The site on this target, a toxin from Hyphomicrobiales, posed a mixed chemical problem: aromatic and aliphatic side chains lay among lysines and arginines, so a binder had to cover greasy surface while accommodating positive charge. The binder was a 122-residue nanobody, and both chains were numbered sequentially, without an antibody numbering scheme. Every complex described here was modeled, and every outcome was a prediction rather than a measurement.

Target sequence: MDIRWSDEKNDLLKLKFGFGFERIIIALSDGKLLSDRHHVNEERYPHQRQLIIEIEAYAFVVPYVETEDGIFLKTFFPSRKATRDYLKGEAP

Starting nanobody: QVQLQESGGGLVQAGGSLRLSCAVSGSISDFDIMGWYRQAPGKQREFVASIYDDDTIFYRDSVKGRFTISRDNAKNTVYLQMNSLKPEDTAVYYCNADQDGDDYDYYANQYWGQGTQVTVSS

A model of the two together, with the target as the first chain:
């Protein structure tokens, strides 16, 4: 599976959060994938999915699209709700 | 209308310390993330430290062990304690507050202060 992203977007994420998509790869390798789900706004983003990833005991949402050879990561952001749902409470 | 106001900057010798404060006109518990960023002349604004609603903290690698972010919810204030300062820490420091507008989608709202100058002389 090939995992790719925009280098320009990655640079912006590093400036904003202090890390980029490489940290997402590390978290996946460490078994920190919490969920892989459809985008919450399927009407607006019918072809996007979301990885839910744990980093430092906080949950990050990683929107992505599928490609012929793998996935393309669009962005990431921390989520208070995902942290509560996956790390601090029990999902139904 | 949310306003952020930084204070505590100044001129300090290398190896010295400063404590920055960021006063928020609303409740800081309303924000998912509070953080500090800095911008040196001719460079892009860069991440320094952040504190999340559950007290999860991230630091830029170059400041780990020297800087400490904290908050006081009763005073609606976020702090950045900066120790062992180096000339490369010279920058305008900005406070930032992030409020997620919709769960599992993206950050919708960011608020920035006007900045406070930190100058570290060699």
């Amino acid at each position: 599976m090939d995992i790719r992203w925009s280098d320009e977007k990655n640079d912006l994420l590093k400036l904003k959060f202090g890390f980029g998509f490489e940290r997402i790869i590390i978290a996946l390798s460490d078994g920190k994938l919490l969920s892989d789900r459809h985008h919450v706004n399927e009407e607006r983003y019918p072809h996007q999915r979301q990885l839910i990833i744990e980093i430092e005991a906080y949950a990050f949402v990683v929107p992505y699209v599928e490609t012929e050879d793998g996935i393309f990561l669009k962005t990431f952001f921390p989520s208070r709700k995902a942290t509560r749902d996956y790390l601090k409470g029990e999902a139904p | 209308q949310v306003q952020l106001q930084e204070s505590g900057g100044g001129l300090v010798q290398a190896g010295g310390s400063l404590r920055l404060s960021c006063a928020v006109s609303g409740s800081i518990s309303d924000f998912d993330i509070m953080g500090w960023y800095r911008q040196a002349p001719g460079k892009q604004r860069e991440f320094v430290a952040s504190i999340y609603d559950d007290d999860t903290i991230f630091y830029r690698d170059s400041v780990k062990g020297r800087f400490t972010i904290s908050r006081d919810n009763a005073k609606n204030t976020v702090y950045l304690q900066m120790n062992s300062l180096k000339p490369e820490d010279t920058a305008v420091y900005y406070c930032n507050a992030d409020q997620d507008g919709d769960d599992y989608d993206y950050y919708a709202n960011q608020y920035w202060g006007q900045g406070t100058q930190v100058t570290v002389s060699s």

In the starting model, the nanobody's framework met target L15 through G18, its CDR2 lay against target Y58, and its CDR3 reached toward target K81. Each variant was built on and compared with the best design so far, called the working design.

The first variant, F to L at position 58 with Y to K at position 107, sent computed binding sharply down. Binder F58 had rested against target F19, I55, E56 and F60, whereas Y107 had no stable partner. The variant could not be placed reliably. Leucine may have covered that hydrophobic patch less well, although the added lysine could also have contributed.

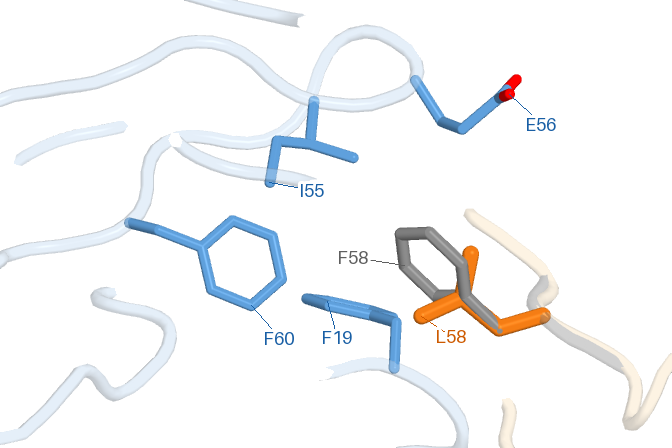
F to L at position 58, overlaid on the earlier pose, with the old side chain gray, the new one orange, and target F19, I55, E56 and F60 blue. In every panel, a dashed line is a polar contact in that particular model; the description keeps to bonds found in a majority of the models.

Changing D to N at position 53 and D to K at position 103 brought a large fall in computed binding. Binder D53 had hydrogen-bonded to target Y58 and formed a salt bridge with R80, while D103 grazed target V40 and K81. No dependable pose emerged, perhaps because the nanobody became more positive opposite basic residues.

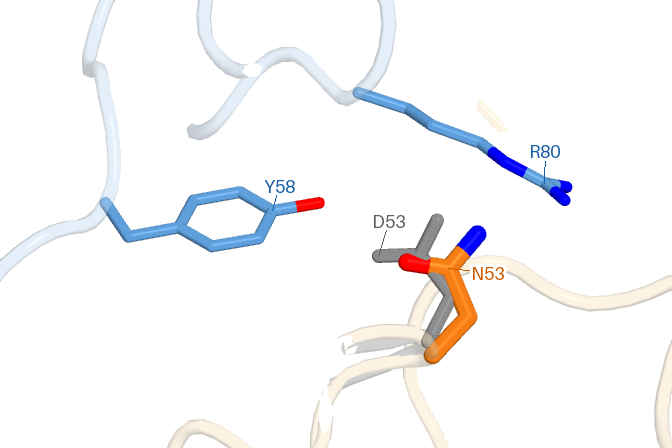
D to N at position 53, overlaid on the earlier pose, with target Y58 and R80.

With Y to F at position 52 and D to G at position 53, computed binding went down. Binder Y52 had lain against target Y58 and P78. Phenylalanine kept the ring, but glycine offered no side chain to target Y58 or R80, a plausible cost that the uncertain pose could not confirm.

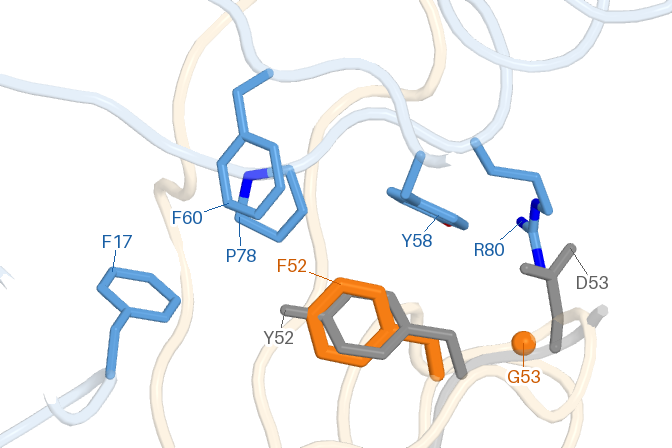
Y to F at position 52 and D to G at position 53, near target Y58, P78 and R80.

Pairing Y to F at position 52 with T to W at position 56 lowered computed binding. Both original residues had touched target Y58, and the new arrangement was unresolved. Tryptophan may have crowded that ring, or the tyrosine hydroxyl may have been missed.

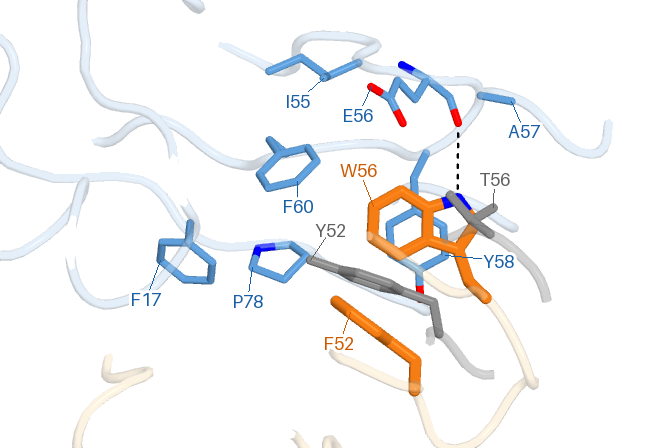
T to W at position 56 and Y to F at position 52, near target Y58, F60 and P78.

The substitutions D to E at position 54 and D to R at position 98 drove computed binding far down. Binder D54 had formed a salt bridge with target K88, and D98 had sat at the edge of target K16. Glutamate preserved the charge, so repulsion between the arginine and K16 was a reasonable suspect, though the pose was unreliable.

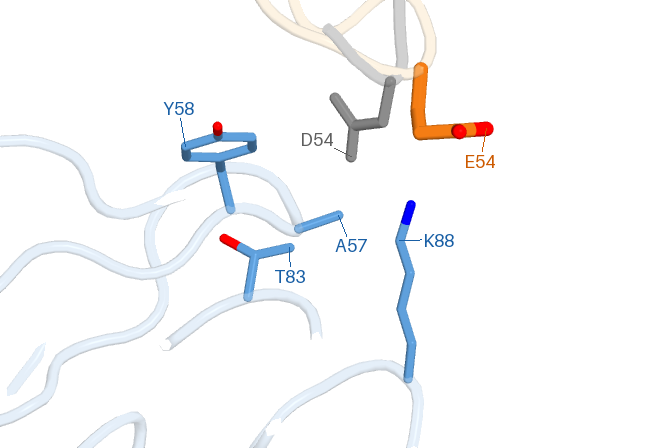
D to E at position 54, near target Y58, T83 and K88.

After S to P at position 29 and Y to S at position 52, computed binding dropped steeply. Binder S29 had only brushed target R80. The model did not settle: serine was probably too small to cover target Y58 and P78, and proline may have distorted CDR1.

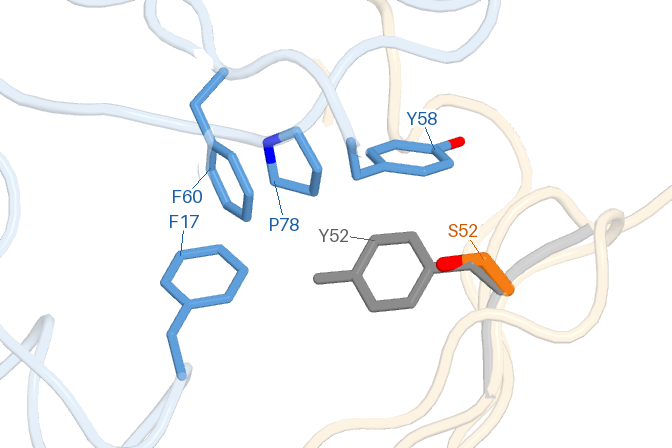
Y to S at position 52, overlaid on the earlier pose, with target Y58, F60 and P78.

A variant carrying D to Q at position 103 and D to I at position 105 showed much lower computed binding. These CDR3 aspartates had made only glancing contacts, around target H39, V40, F77 and K81. Those contacts did not explain the loss, and the variant had no trustworthy pose.

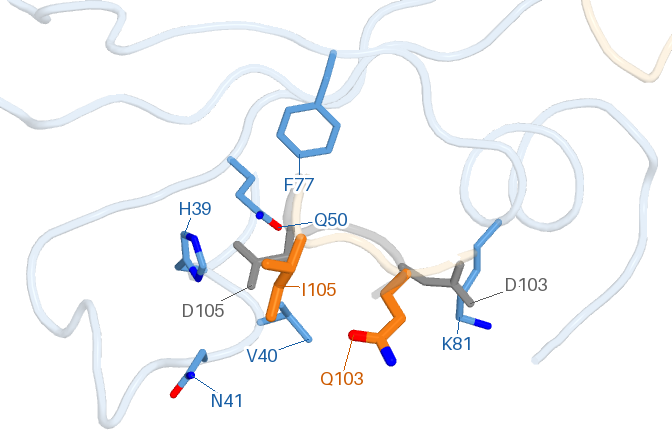
D to I at position 105 and D to Q at position 103, near target H39, V40, F77 and K81.

On changing A to M at position 108 and N to T at position 109, computed binding went up. Neither CDR3 position touched the target consistently before or after, so any benefit was presumably indirect, perhaps through loop shape. This variant became the working design.

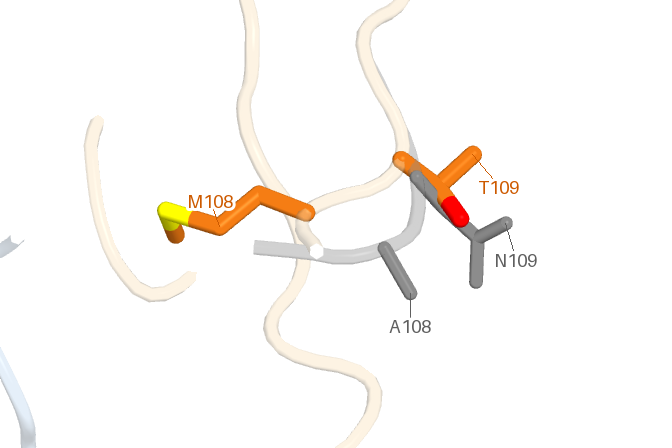
A to M at position 108 and N to T at position 109, with no target residue close enough to draw.

Next, D to I at position 100 with Y to D at position 104 raised computed binding greatly. Binder D100 had lacked a steady partner, whereas I100 lay against target P78, a nonpolar ring suited to a branched hydrocarbon. Binder Y104 had touched target V40, I52, K81, A82 and Y86 and hydrogen-bonded to Q50 and D85, but D104 merely skimmed H39 and V40.

Elsewhere, binder D105 gained a hydrogen bond to target Y45, and binder Y37 and M108 made new contacts with target K16. Framework Q44 and F47 lost contacts with target L15, and F47 also left K16. CDR3 appeared to have reseated, so neither substitution could be credited alone. Both were carried forward.

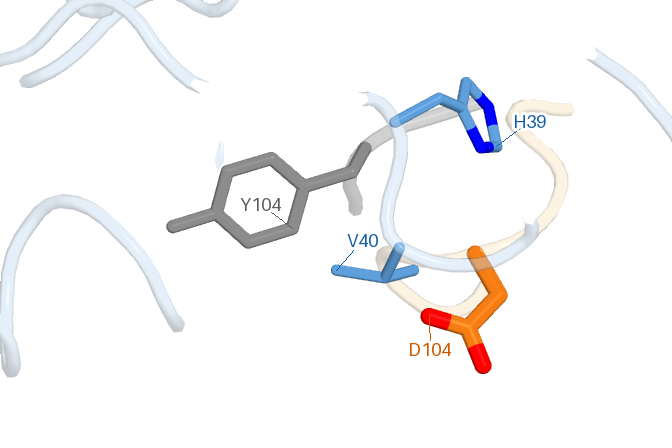
Y to D at position 104, with the old binder overlaid on the new pose, near target H39 and V40.

With D to T at position 98 and D to P at position 105, computed binding rose. Binder T98 replaced a salt bridge to target K16 with a hydrogen bond and close packing. Binder P105 gave up the hydrogen bond to target Y45 and settled against F77, as did I100. Binder I33 reached target F17 as M108 left it, and binder Q44 regained target L15. Better nonpolar coverage may have outweighed the lost polar interactions, and the pair joined the working design.

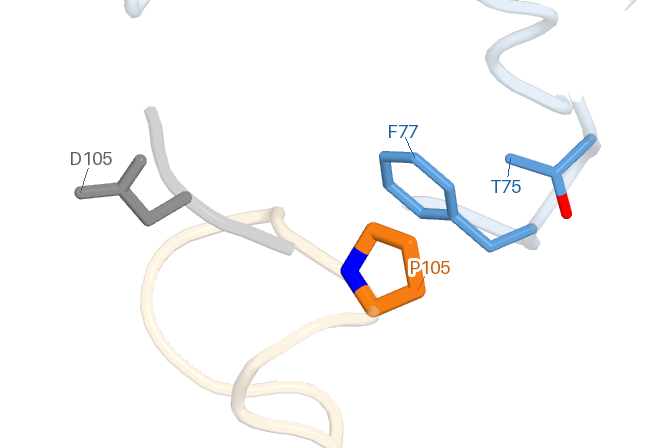
D to P at position 105, with the old binder overlaid on the new pose, near target T75 and F77.

Substituting N to W at position 96 and Y to F at position 106 cut computed binding severely. Binder N96 had hydrogen-bonded to target K16, and Y106 had leaned on target R44. Although the new pose was uncertain, tryptophan probably fitted poorly where a small amide had met the lysine.

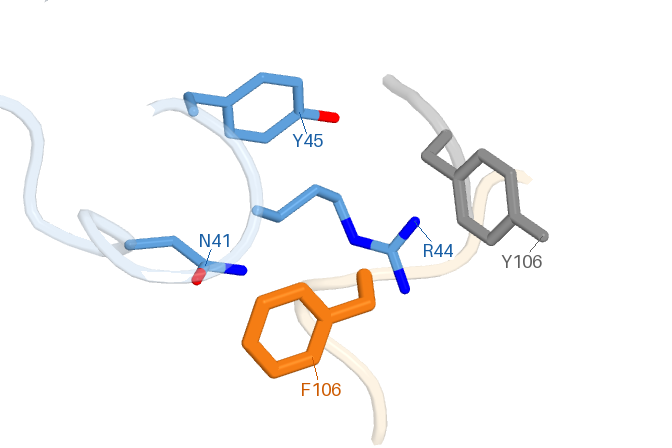
Y to F at position 106, overlaid on the earlier pose, with target N41, R44 and Y45.

For T to R at position 56 with I to T at position 100, computed binding went down heavily. Binder T56 had touched target Y58, and I100 had covered target F77 and P78. No reliable complex resulted. Threonine offered less hydrophobic surface, and arginine brought bulk and positive charge near target K88, so either could have been responsible.

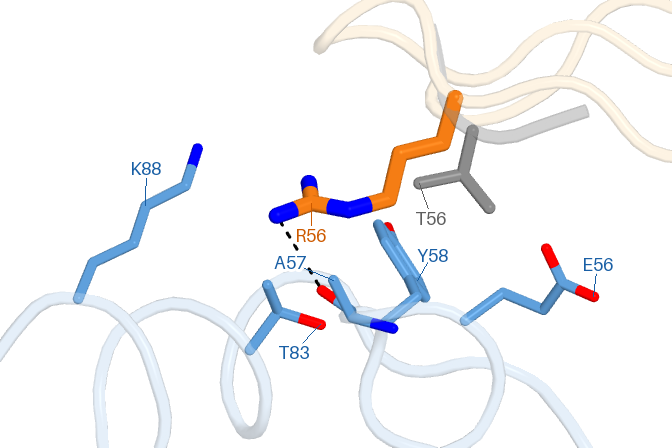
T to R at position 56, near target E56, Y58 and K88.

The pair M to L at position 34 and Q to V at position 99 left computed binding about level. Neither position engaged the target steadily in either model, and the working design stayed as it was.

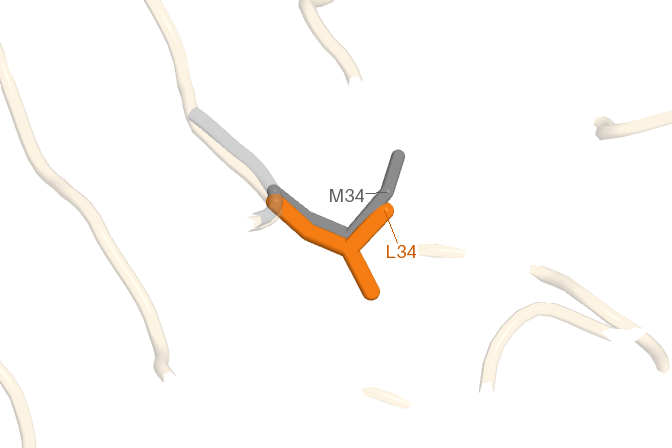
M to L at position 34, with no target residue close enough to draw.

With Y to I at position 52 and D to Y at position 54, computed binding barely moved. Binder I52 kept the tyrosine's contacts with target Y58, F60 and P78, suggesting that an aliphatic side chain could serve there. Binder Y54 lost the aspartate's contact with target Y58 and its salt bridge to K88, which were either dispensable or compensated for. The pair was not kept.

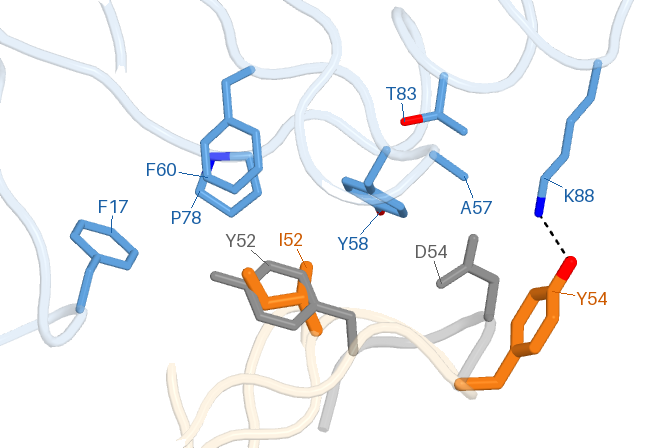
Y to I at position 52 and D to Y at position 54, near target Y58, F60, P78 and K88.

Introducing I to W at position 33 and T to S at position 56 reduced computed binding. Binder W33 still touched target F17 and P78, and S56 still touched target Y58, but their neighbors shifted. Binder F47 and F58 gained contacts, while binder Y52 left target F60, D53 stopped packing against target Y58, and N96 lost its hydrogen bond to target K16. The larger ring may have nudged the interface out of register.

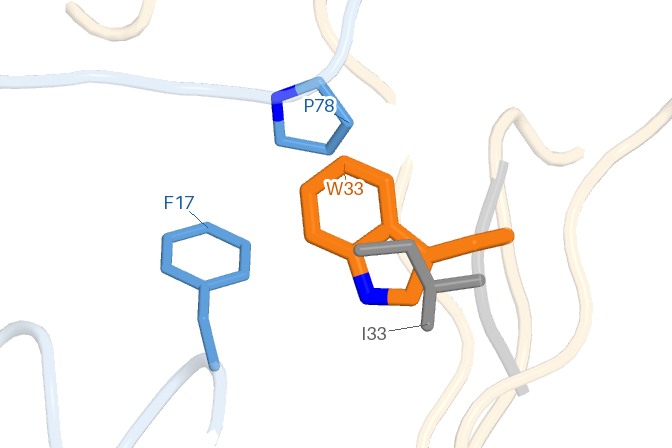
I to W at position 33, with target F17 and P78.

Computed binding was compared next for N to A at position 96 with D to S at position 103, and it went down. The original residues had hydrogen-bonded to target K16 and S79, respectively, and neither replacement held a contact. Binder M108 returned to target F17, but binder F31, D54 and T98 lost polar links to target R80, K88 and K16, suggesting a wider loosening.

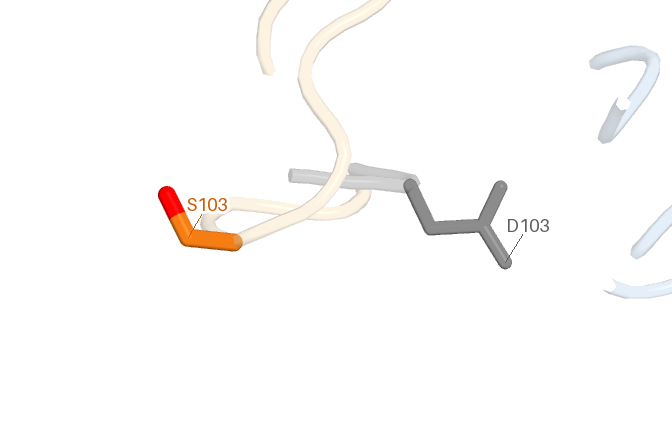
D to S at position 103, with the old binder overlaid on the new pose and no target residue close enough to draw.

Changing F to N at position 31 and D to E at position 53 left computed binding essentially unchanged. Binder N31 only grazed target R80, where F31 had made a backbone hydrogen bond. Binder E53 lost the salt bridge to R80 but still touched it and hydrogen-bonded to target Y58, which may have sufficed. Neither substitution was adopted.

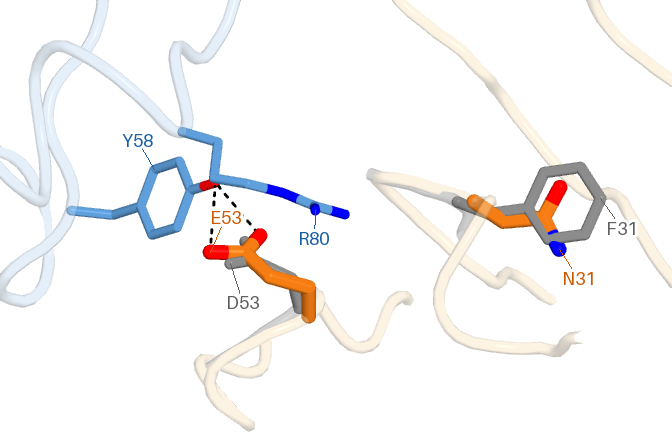
D to E at position 53 and F to N at position 31, with target Y58 and R80.

The best design overall thus carried T98, I100, D104, P105, M108 and T109, all in CDR3. Its computed binding was far above that of the start, and its interface was modeled with confidence.

Final nanobody: QVQLQESGGGLVQAGGSLRLSCAVSGSISDFDIMGWYRQAPGKQREFVASIYDDDTIFYRDSVKGRFTISRDNAKNTVYLQMNSLKPEDTAVYYCNATQIGDDDPYYMTQYWGQGTQVTVSS

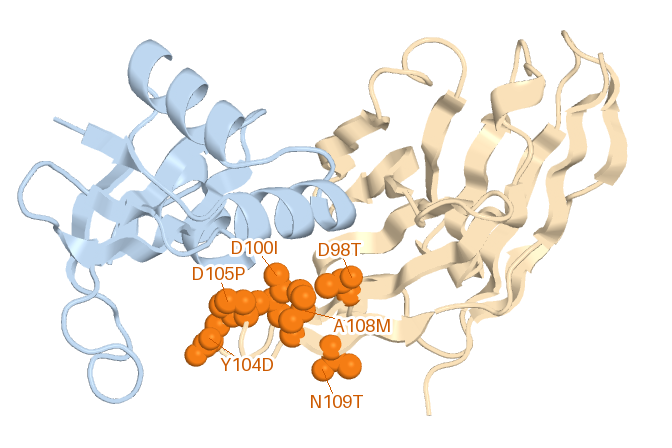
The final complex, with the target pale blue, the binder pale orange and the substituted side chains as orange spheres.

Because substitutions came in pairs, individual preferences remained inferences. The predictions favored nonpolar cover for the target's rings: binder I33 on F17 and P78, I100 and P105 on F77, and F58 on the patch around F19 and F60. Binder position 52 suited a sizable hydrophobic residue, tyrosine or isoleucine, against target Y58, F60 and P78, with a compact threonine nearby at 56.

Around that core, the predictions favored neutral hydrogen-bonding partners for target K16 (binder Y37, N96, T98 and Q110), acidic residues near target R80 (binder D32 and either D or E at 53), and aspartates at binder 103 and 104 for target S79 and Y45. They disfavored variants that added lysine or arginine, put tryptophan at binder 33, 56 or 96, or shrank the side chains at 52, 53, 58 or 100.